A tryptophan on one strand of the target, a DUF1653 domain-containing protein, lay against the framework of the starting nanobody, while the CDR loops covered a neighbouring helix and its surroundings. All structures and binding outcomes described here were computed, and none was measured.

Target sequence: MWGLRPGVYRHYKGGLYRVLFLARHSETEEEMVVYQALYGEKGYWVRPLALFLAPVWVEGRAVPRFQWVGEGPFHPGV

Starting nanobody, numbered sequentially along the chain: QVQLQESGGGLVQPGGSLRLSCAASGFTFKYSVMSWVRQAPGEGREWVSSISARGGAAYYADSVKGRFTIARDNVKNTLYLLMDSLKSDDTAVYYCARFGYDSRGRFNLYWGQGTQVTVSS

In silico complex, binder last:
Amino acid sequence: MWGLRPGVYRHYKGGLYRVLFLARHSETEEEMVVYQALYGEKGYWVRPLALFLAPVWVEGRAVPRFQWVGEGPFHPGV
Amino acid sequence: QVQLQESGGGLVQPGGSLRLSCAASGFTFKYSVMSWVRQAPGEGREWVSSISARGGAAYYADSVKGRFTIARDNVKNTLYLLMDSLKSDDTAVYYCARFGYDSRGRFNLYWGQGTQVTVSS
């Protein structure tokens, strides 16, 4: 994975997601992150890698929009 | 060692245009998402734009959408920012940037020394 580690990530707003793999958009060949929410309906989501990697800027500091937190299984509220 | 070297900044009048370049080395440029970030005097850094590794998709901050174009040349390992319809609010140091996770999952960011863009009022 190009700059992307599989596993569980925490979104900066707090939700946990499992990054499953990268896929390539069939028409544009853009790399897409395929991931699953670990809360609620546990839906599957897709986001362009370029936007997945884009940081959030808080008081002039770059923080990860998605922070890798581990490879193991996680449950909401743990 | 990641190295990013920006160039092409300068003084322009409002409504003017500039093209910024960023020479990249020390990593596999063609596999990396690349970004531009800017910092206005006395302010924090602001994300401007990102481009996919293959160059097929580009994303922009609302403040520059429709005026700026990000591009890349994966043969020359060079990132570009074409800036049109420049405003005084665009005055900033512009940085070429690379964001990603290392093998341990740590988020890393790299940027160069920056290039000054000044839009005269």

That tryptophan, Trp57, met binder Val37, Arg45 and Trp111. The target's hydrophobic helix, Leu49 to Leu53, faced binder Val33, Tyr59 and Tyr101, and its acidic Glu29 and Glu30 faced CDR2. Every replacement was made in the binder and judged against the best design so far.

Round 1 tested Arg104Ser + Leu109Met in CDR3. Arg104 made a backbone hydrogen bond to target Arg5, and Leu109 only grazed target Ala62. Predicted binding was improved, and both replacements were kept. Ser104 preserved the bond and Met109 packed against Ala62, while binder Trp47, Phe99 and Tyr101 gained contacts with target Ala54, Leu53 and Phe52, respectively. Methionine's longer reach may have helped, although this round did not separate the two changes.

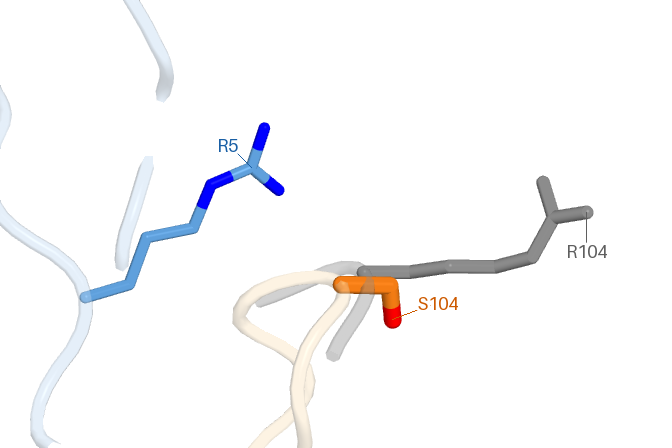
Arg104Ser beside target Arg5, with the old side chain in gray, the new one in orange and the target in blue. Only one of the repeated predictions is pictured each time, with dashes for its possible hydrogen bonds; the text counts only contacts that most of the models share.

Round 2 made Tyr31Leu in CDR1, where the tyrosine brushed target Trp2. Predicted binding was unchanged, and Tyr31 stayed. Leucine found no lasting contact, suggesting that this peripheral touch contributed little.

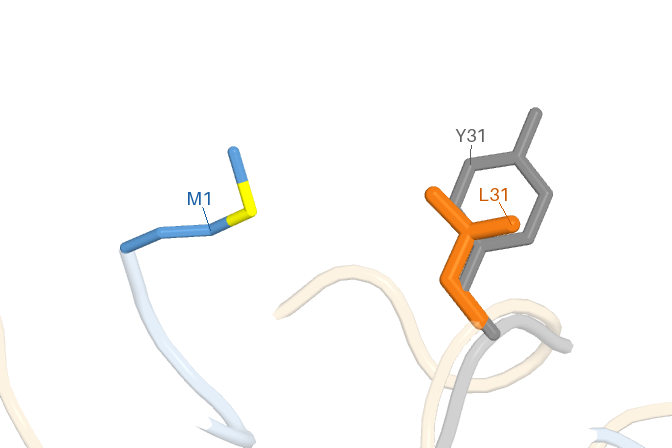
Tyr31Leu near target Met1.

In round 3, Arg106Ile replaced a CDR3 residue with no stable target partner. The variant was about as likely to bind, by the model, and was not adopted. Isoleucine also stayed clear of the target, which probably explains the tolerance, although binder Trp47 lost its contact with target Ala54.

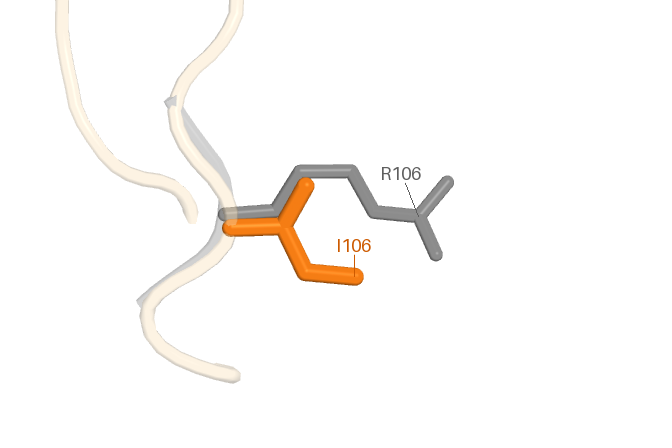
Arg106Ile, with no target residue close enough to be drawn.

Round 4 combined Phe99Arg + Gly105Ala in CDR3. Phe99 rested on target Leu53 and Pro55, and Gly105 lightly touched target Arg5, Gln67 and Trp68. Predicted binding was greatly reduced, and the pair was discarded. The nanobody could no longer be placed reliably. A charge against nonpolar side chains was a plausible cause, but the loss of glycine may also have mattered.

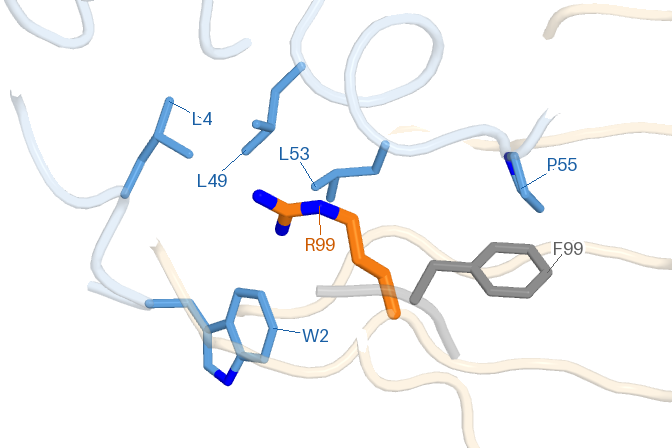
Phe99Arg laid onto the earlier design's pose, near target Leu49, Leu53 and Pro55.

Round 5 introduced Val33Tyr in CDR1, where valine sat against Leu49, Ala50 and Leu53 of the target helix. The variant was far less likely to bind, by the model, and was dropped. No dependable binding arrangement emerged, probably because a space suited to valine could not hold an aromatic ring.

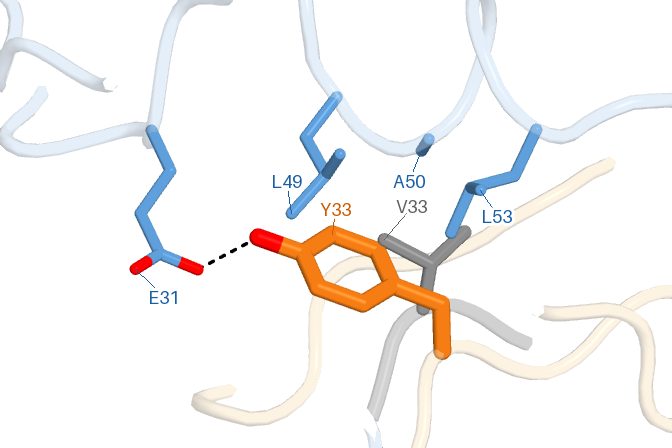
Val33Tyr beside target Leu49, Ala50 and Leu53.

Round 6 tried Val33Met + Arg98Met, altering the same helix-facing valine and a CDR3 arginine that lay against target Trp2. The modelled interface deteriorated sharply, and neither change was kept. The binder's position was again uncertain. Both larger residues tried at position 33 fitted a crowding explanation, though removing Arg98 could have contributed here.

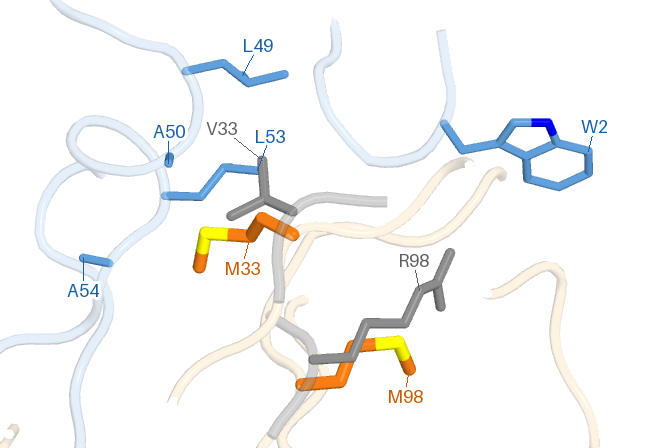
Val33Met + Arg98Met with target Trp2, Leu49, Ala50 and Leu53.

Round 7 applied Ser50Glu + Tyr59Leu + Gly100Met + Tyr101Leu. In CDR2, Ser50 grazed target Ala50, while Tyr59 hydrogen-bonded to target Glu30 and packed against it, Pro48, Ala50 and Leu51. In CDR3, Gly100 brushed target Trp2 and Leu53, and Tyr101 nestled among target Leu4, Tyr9, Phe52, Leu53 and Phe66, hydrogen-bonding to the Phe66 backbone. The set was predicted to impair binding severely and was rejected. It gave no reliable complex. Losing both tyrosines' rings and hydroxyls was a likely reason, but no single replacement could be blamed.

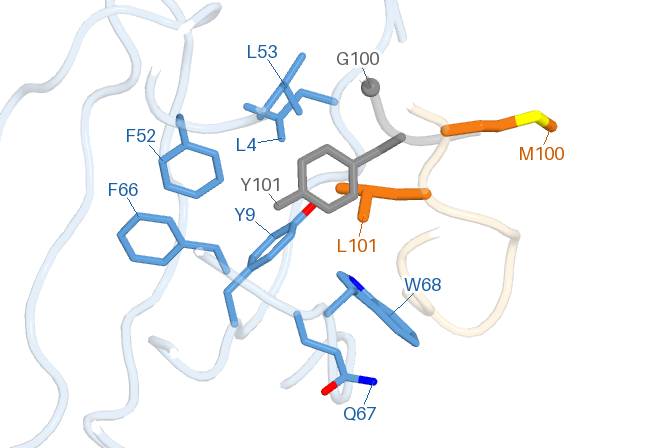
Tyr101Leu + Gly100Met among target Leu4, Tyr9, Phe52, Leu53 and Phe66.

In round 8, Phe99Tyr added a hydroxyl to the ring lying on target Leu53 and Pro55. Predicted binding was reduced by a large margin, so Phe99 remained. Tyrosine contacted target Ala54 and Pro55 but left Leu53, and binder Trp47 and Tyr101 lost target Ala54 and Phe52, respectively. This snug, nonpolar spot apparently could not take a hydroxyl without disturbing its neighbours.

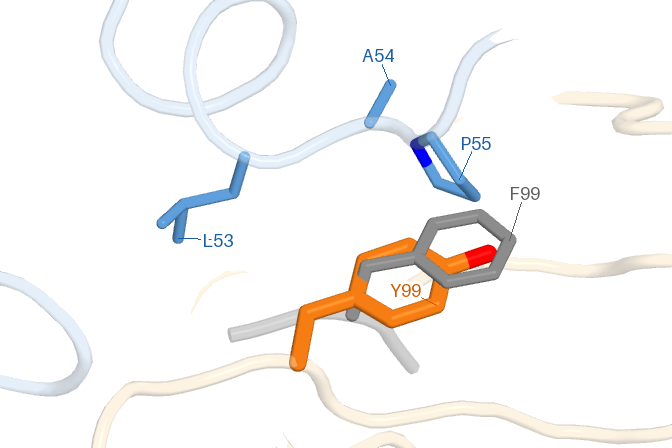
Phe99Tyr against target Leu53, Ala54 and Pro55.

Round 9 paired Tyr31Asp + Ser104Arg, at the light contact with target Trp2 and the backbone bond to target Arg5. Predicted binding was unchanged, and the pair was not carried forward. Asp31 had no steady partner, and Arg104 kept the bond. This apparent indifference at position 104 pointed to Met109 as the source of the gain in round 1.

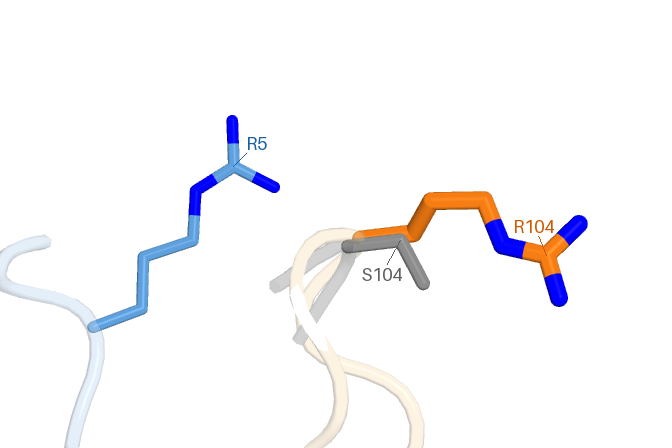
Ser104Arg beside target Arg5.

Round 10 tested Gly105Trp, where glycine skimmed target Arg5, Gln67 and Trp68. The modelled interface deteriorated, and glycine was retained. Tryptophan packed against Arg5, but binder Tyr101 exchanged its packing on target Phe52 and Phe66 for contacts with Trp68, and binder Phe99 lost target Leu53. The added bulk seemed to pull CDR3 out of its seat.

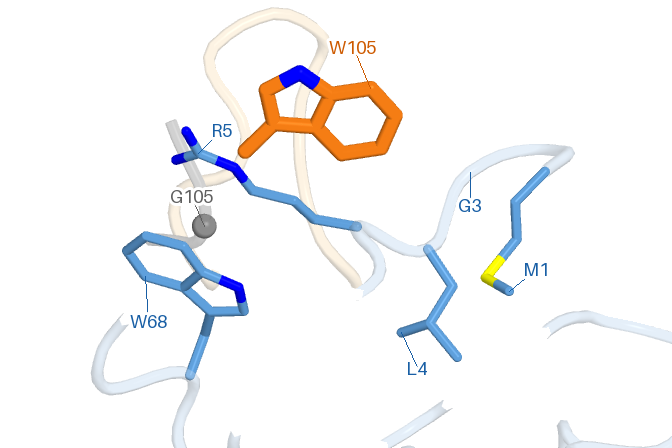
Gly105Trp near target Leu4, Arg5 and Trp68.

Round 11 made Tyr31Phe + Ser103Asn, at residues in marginal contact with target Trp2 and Arg5, respectively. The model rated binding about the same, leaving the best design so far in place. Phe31 grazed target Met1 and Trp2, Asn103 formed a backbone hydrogen bond to Arg5, and binder Trp47 lost target Ala54. These shifts were presumably minor or offset one another.

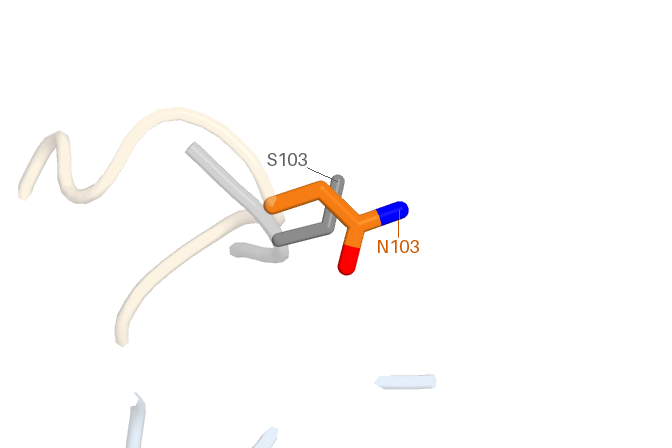
Ser103Asn, with no target residue near enough to be shown.

Round 12 combined Ser50Met + Tyr101Met + Ser104Tyr + Phe107Trp. Ser50 lay at the edge of target Ala50, Tyr101 filled the pocket around target Tyr9 and Phe52, Ser104 bonded to target Arg5, and Phe107 rested on target Leu53 and Pro64. Predicted binding was reduced, and the set was dropped. Met50 packed against target Ala50, Leu51 and Ala54, and Tyr104 kept the backbone bond. Trp107 hydrogen-bonded to the target's Leu53 backbone and covered Pro55, Val63 and Pro64. However, Met101 reached only Tyr9, and binder Val33 and Trp47 lost helix contacts, which probably outweighed the gains.

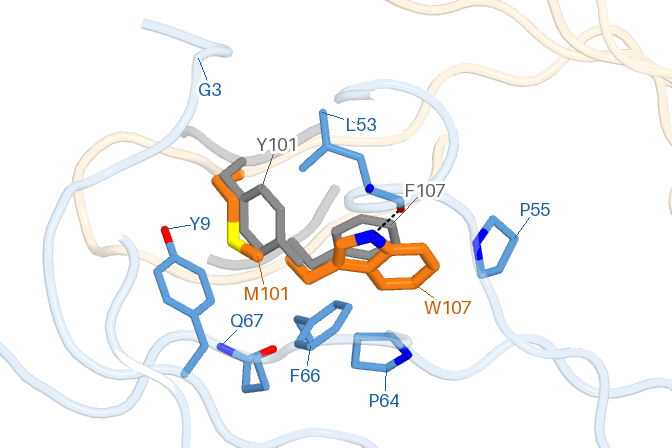
Tyr101Met + Phe107Trp with target Tyr9, Leu53, Pro55, Pro64 and Phe66.

Round 13 introduced Val33Phe + Phe99Trp + Tyr101Pro + Phe107Tyr, at residues that all touched target Leu53. The variant was much less likely to bind, by the model, and was set aside. It had no trustworthy placement on the target. Crowding at the helix and a proline constraining CDR3 were both possible causes.

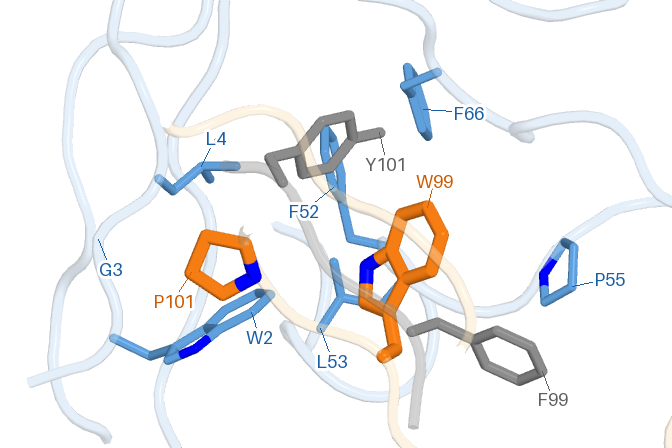
Tyr101Pro + Phe99Trp laid onto the earlier design's pose, near target Leu4, Phe52, Leu53, Pro55 and Phe66.

Round 14 tested Tyr101Met alone, replacing the ring that filled the pocket and bonded to the backbone of target Phe66. It was predicted to impair binding greatly and was rejected. Methionine again reached only target Tyr9, and binder Phe99 and Phe107 both lost target Leu53, although binder Gly105 gained a backbone bond to target Gln67. The tyrosine thus appeared to anchor the loop, and the other replacements in round 12 may have partly cushioned its loss.

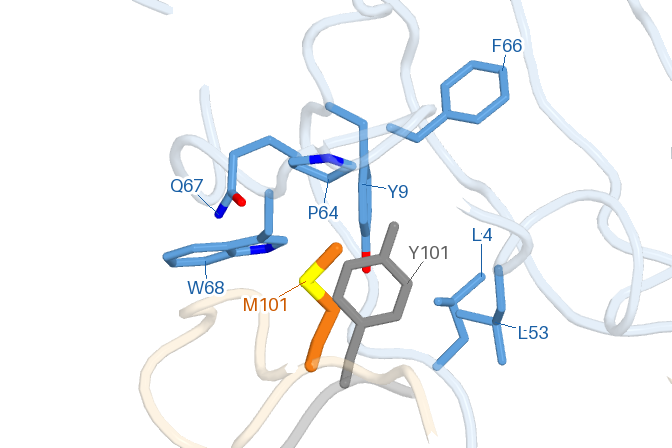
Tyr101Met among target Leu4, Tyr9, Leu53 and Phe66.

Round 15 applied Ser52Ala + Gly100Val + Ser104Arg + Met109Ala. Ser52 in CDR2 brushed target Glu30 and Ala50, Gly100 grazed target Trp2 and Leu53, Ser104 bonded to target Arg5, and Met109 lay on target Ala62. Predicted binding was improved, and this became the best design so far. Ala52 packed against Glu30, Val100 only skimmed Leu53, Arg104 kept the bond, and Ala109 lost contact. Binder Arg54 also lost its packing and salt bridge with target Glu29, and binder Tyr101 its packing on target Phe66. The contacts did not readily explain the gain.

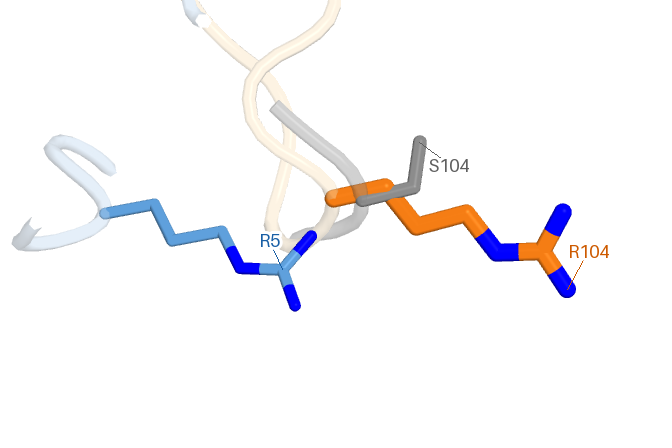
Ser104Arg next to target Arg5.

In round 16, Asp102Leu changed a CDR3 residue that had no persistent target contact. Predicted binding was reduced, and aspartate stayed. Leucine made no steady contact either, so any cause was presumably indirect, perhaps through loop shape.

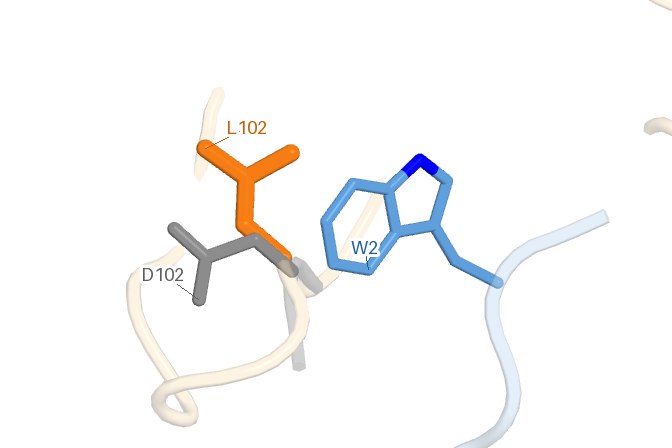
Asp102Leu near target Trp2.

Round 17 made Ala109Met, where alanine had no stable partner. The modelled interface improved, and the replacement was kept. Met109 again packed against target Ala62, while binder Arg54 and Phe107 regained packing on target Glu29 and Leu53, respectively. Methionine probably spanned a gap that alanine could not and that leucine scarcely did.

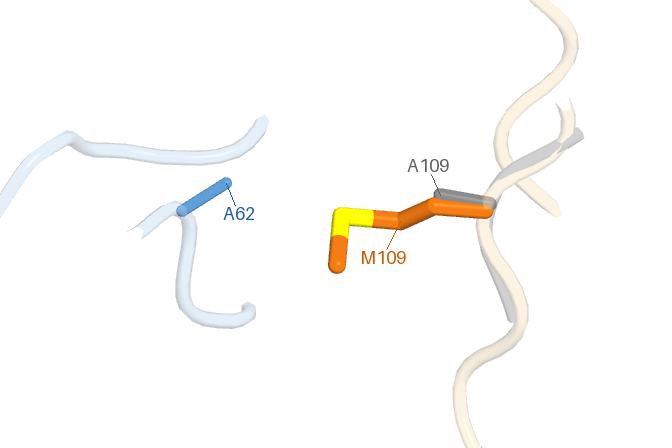
Ala109Met beside target Ala62.

Round 18 tested Ala52Ser + Met109Leu, at residues resting on target Glu30 and Ala62, respectively. The pair was predicted to impair binding and was not kept. Both contacts became marginal, and binder Trp47 and Phe107 lost target Ala54 and Leu53. The salt bridge from binder Arg54 to target Glu29 returned, but apparently did not make up for the looser packing.

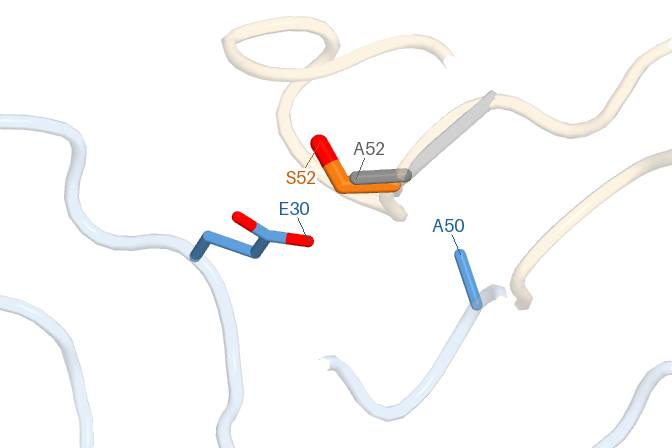
Ala52Ser near target Glu30 and Ala50.

The best design overall came from round 17 and differed from the start by Ser52Ala + Gly100Val + Leu109Met. Its predicted binding was greatly improved, and its interface was modelled with confidence.

Final nanobody: QVQLQESGGGLVQPGGSLRLSCAASGFTFKYSVMSWVRQAPGEGREWVSSIAARGGAAYYADSVKGRFTIARDNVKNTLYLLMDSLKSDDTAVYYCARFVYDSRGRFNMYWGQGTQVTVSS

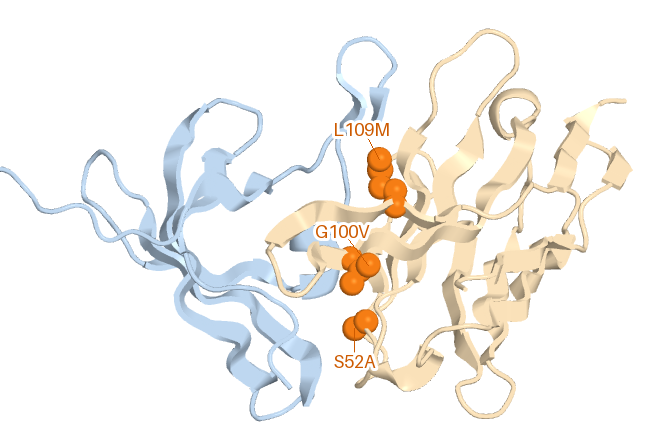
The final complex, with the target in pale blue, the binder in pale orange and the side chains that differ from the start as orange spheres.

The predictions favored a binder that fitted closely around the target's hydrophobic helix. That meant a compact Val33, a nonpolar Phe99 ring on target Leu53 and Pro55, and Tyr101 supplying both a ring for the pocket and a hydrogen bond to the target's Phe66 backbone. A long, flexible Met109 helped at target Ala62, whereas Ala52 and Val100 were favored only as part of a group. Binder Tyr59 at target Glu30 and binder Phe107 at target Pro64 were never varied alone, and the framework contacts with target Trp57 went untested. Binder positions 31, 103, 104 and 106 tolerated change. The predictions argued against extra bulk at 33 or 105, a hydroxyl and probably a charge at 99, leucine in place of Asp102, and giving up the tyrosine at 101.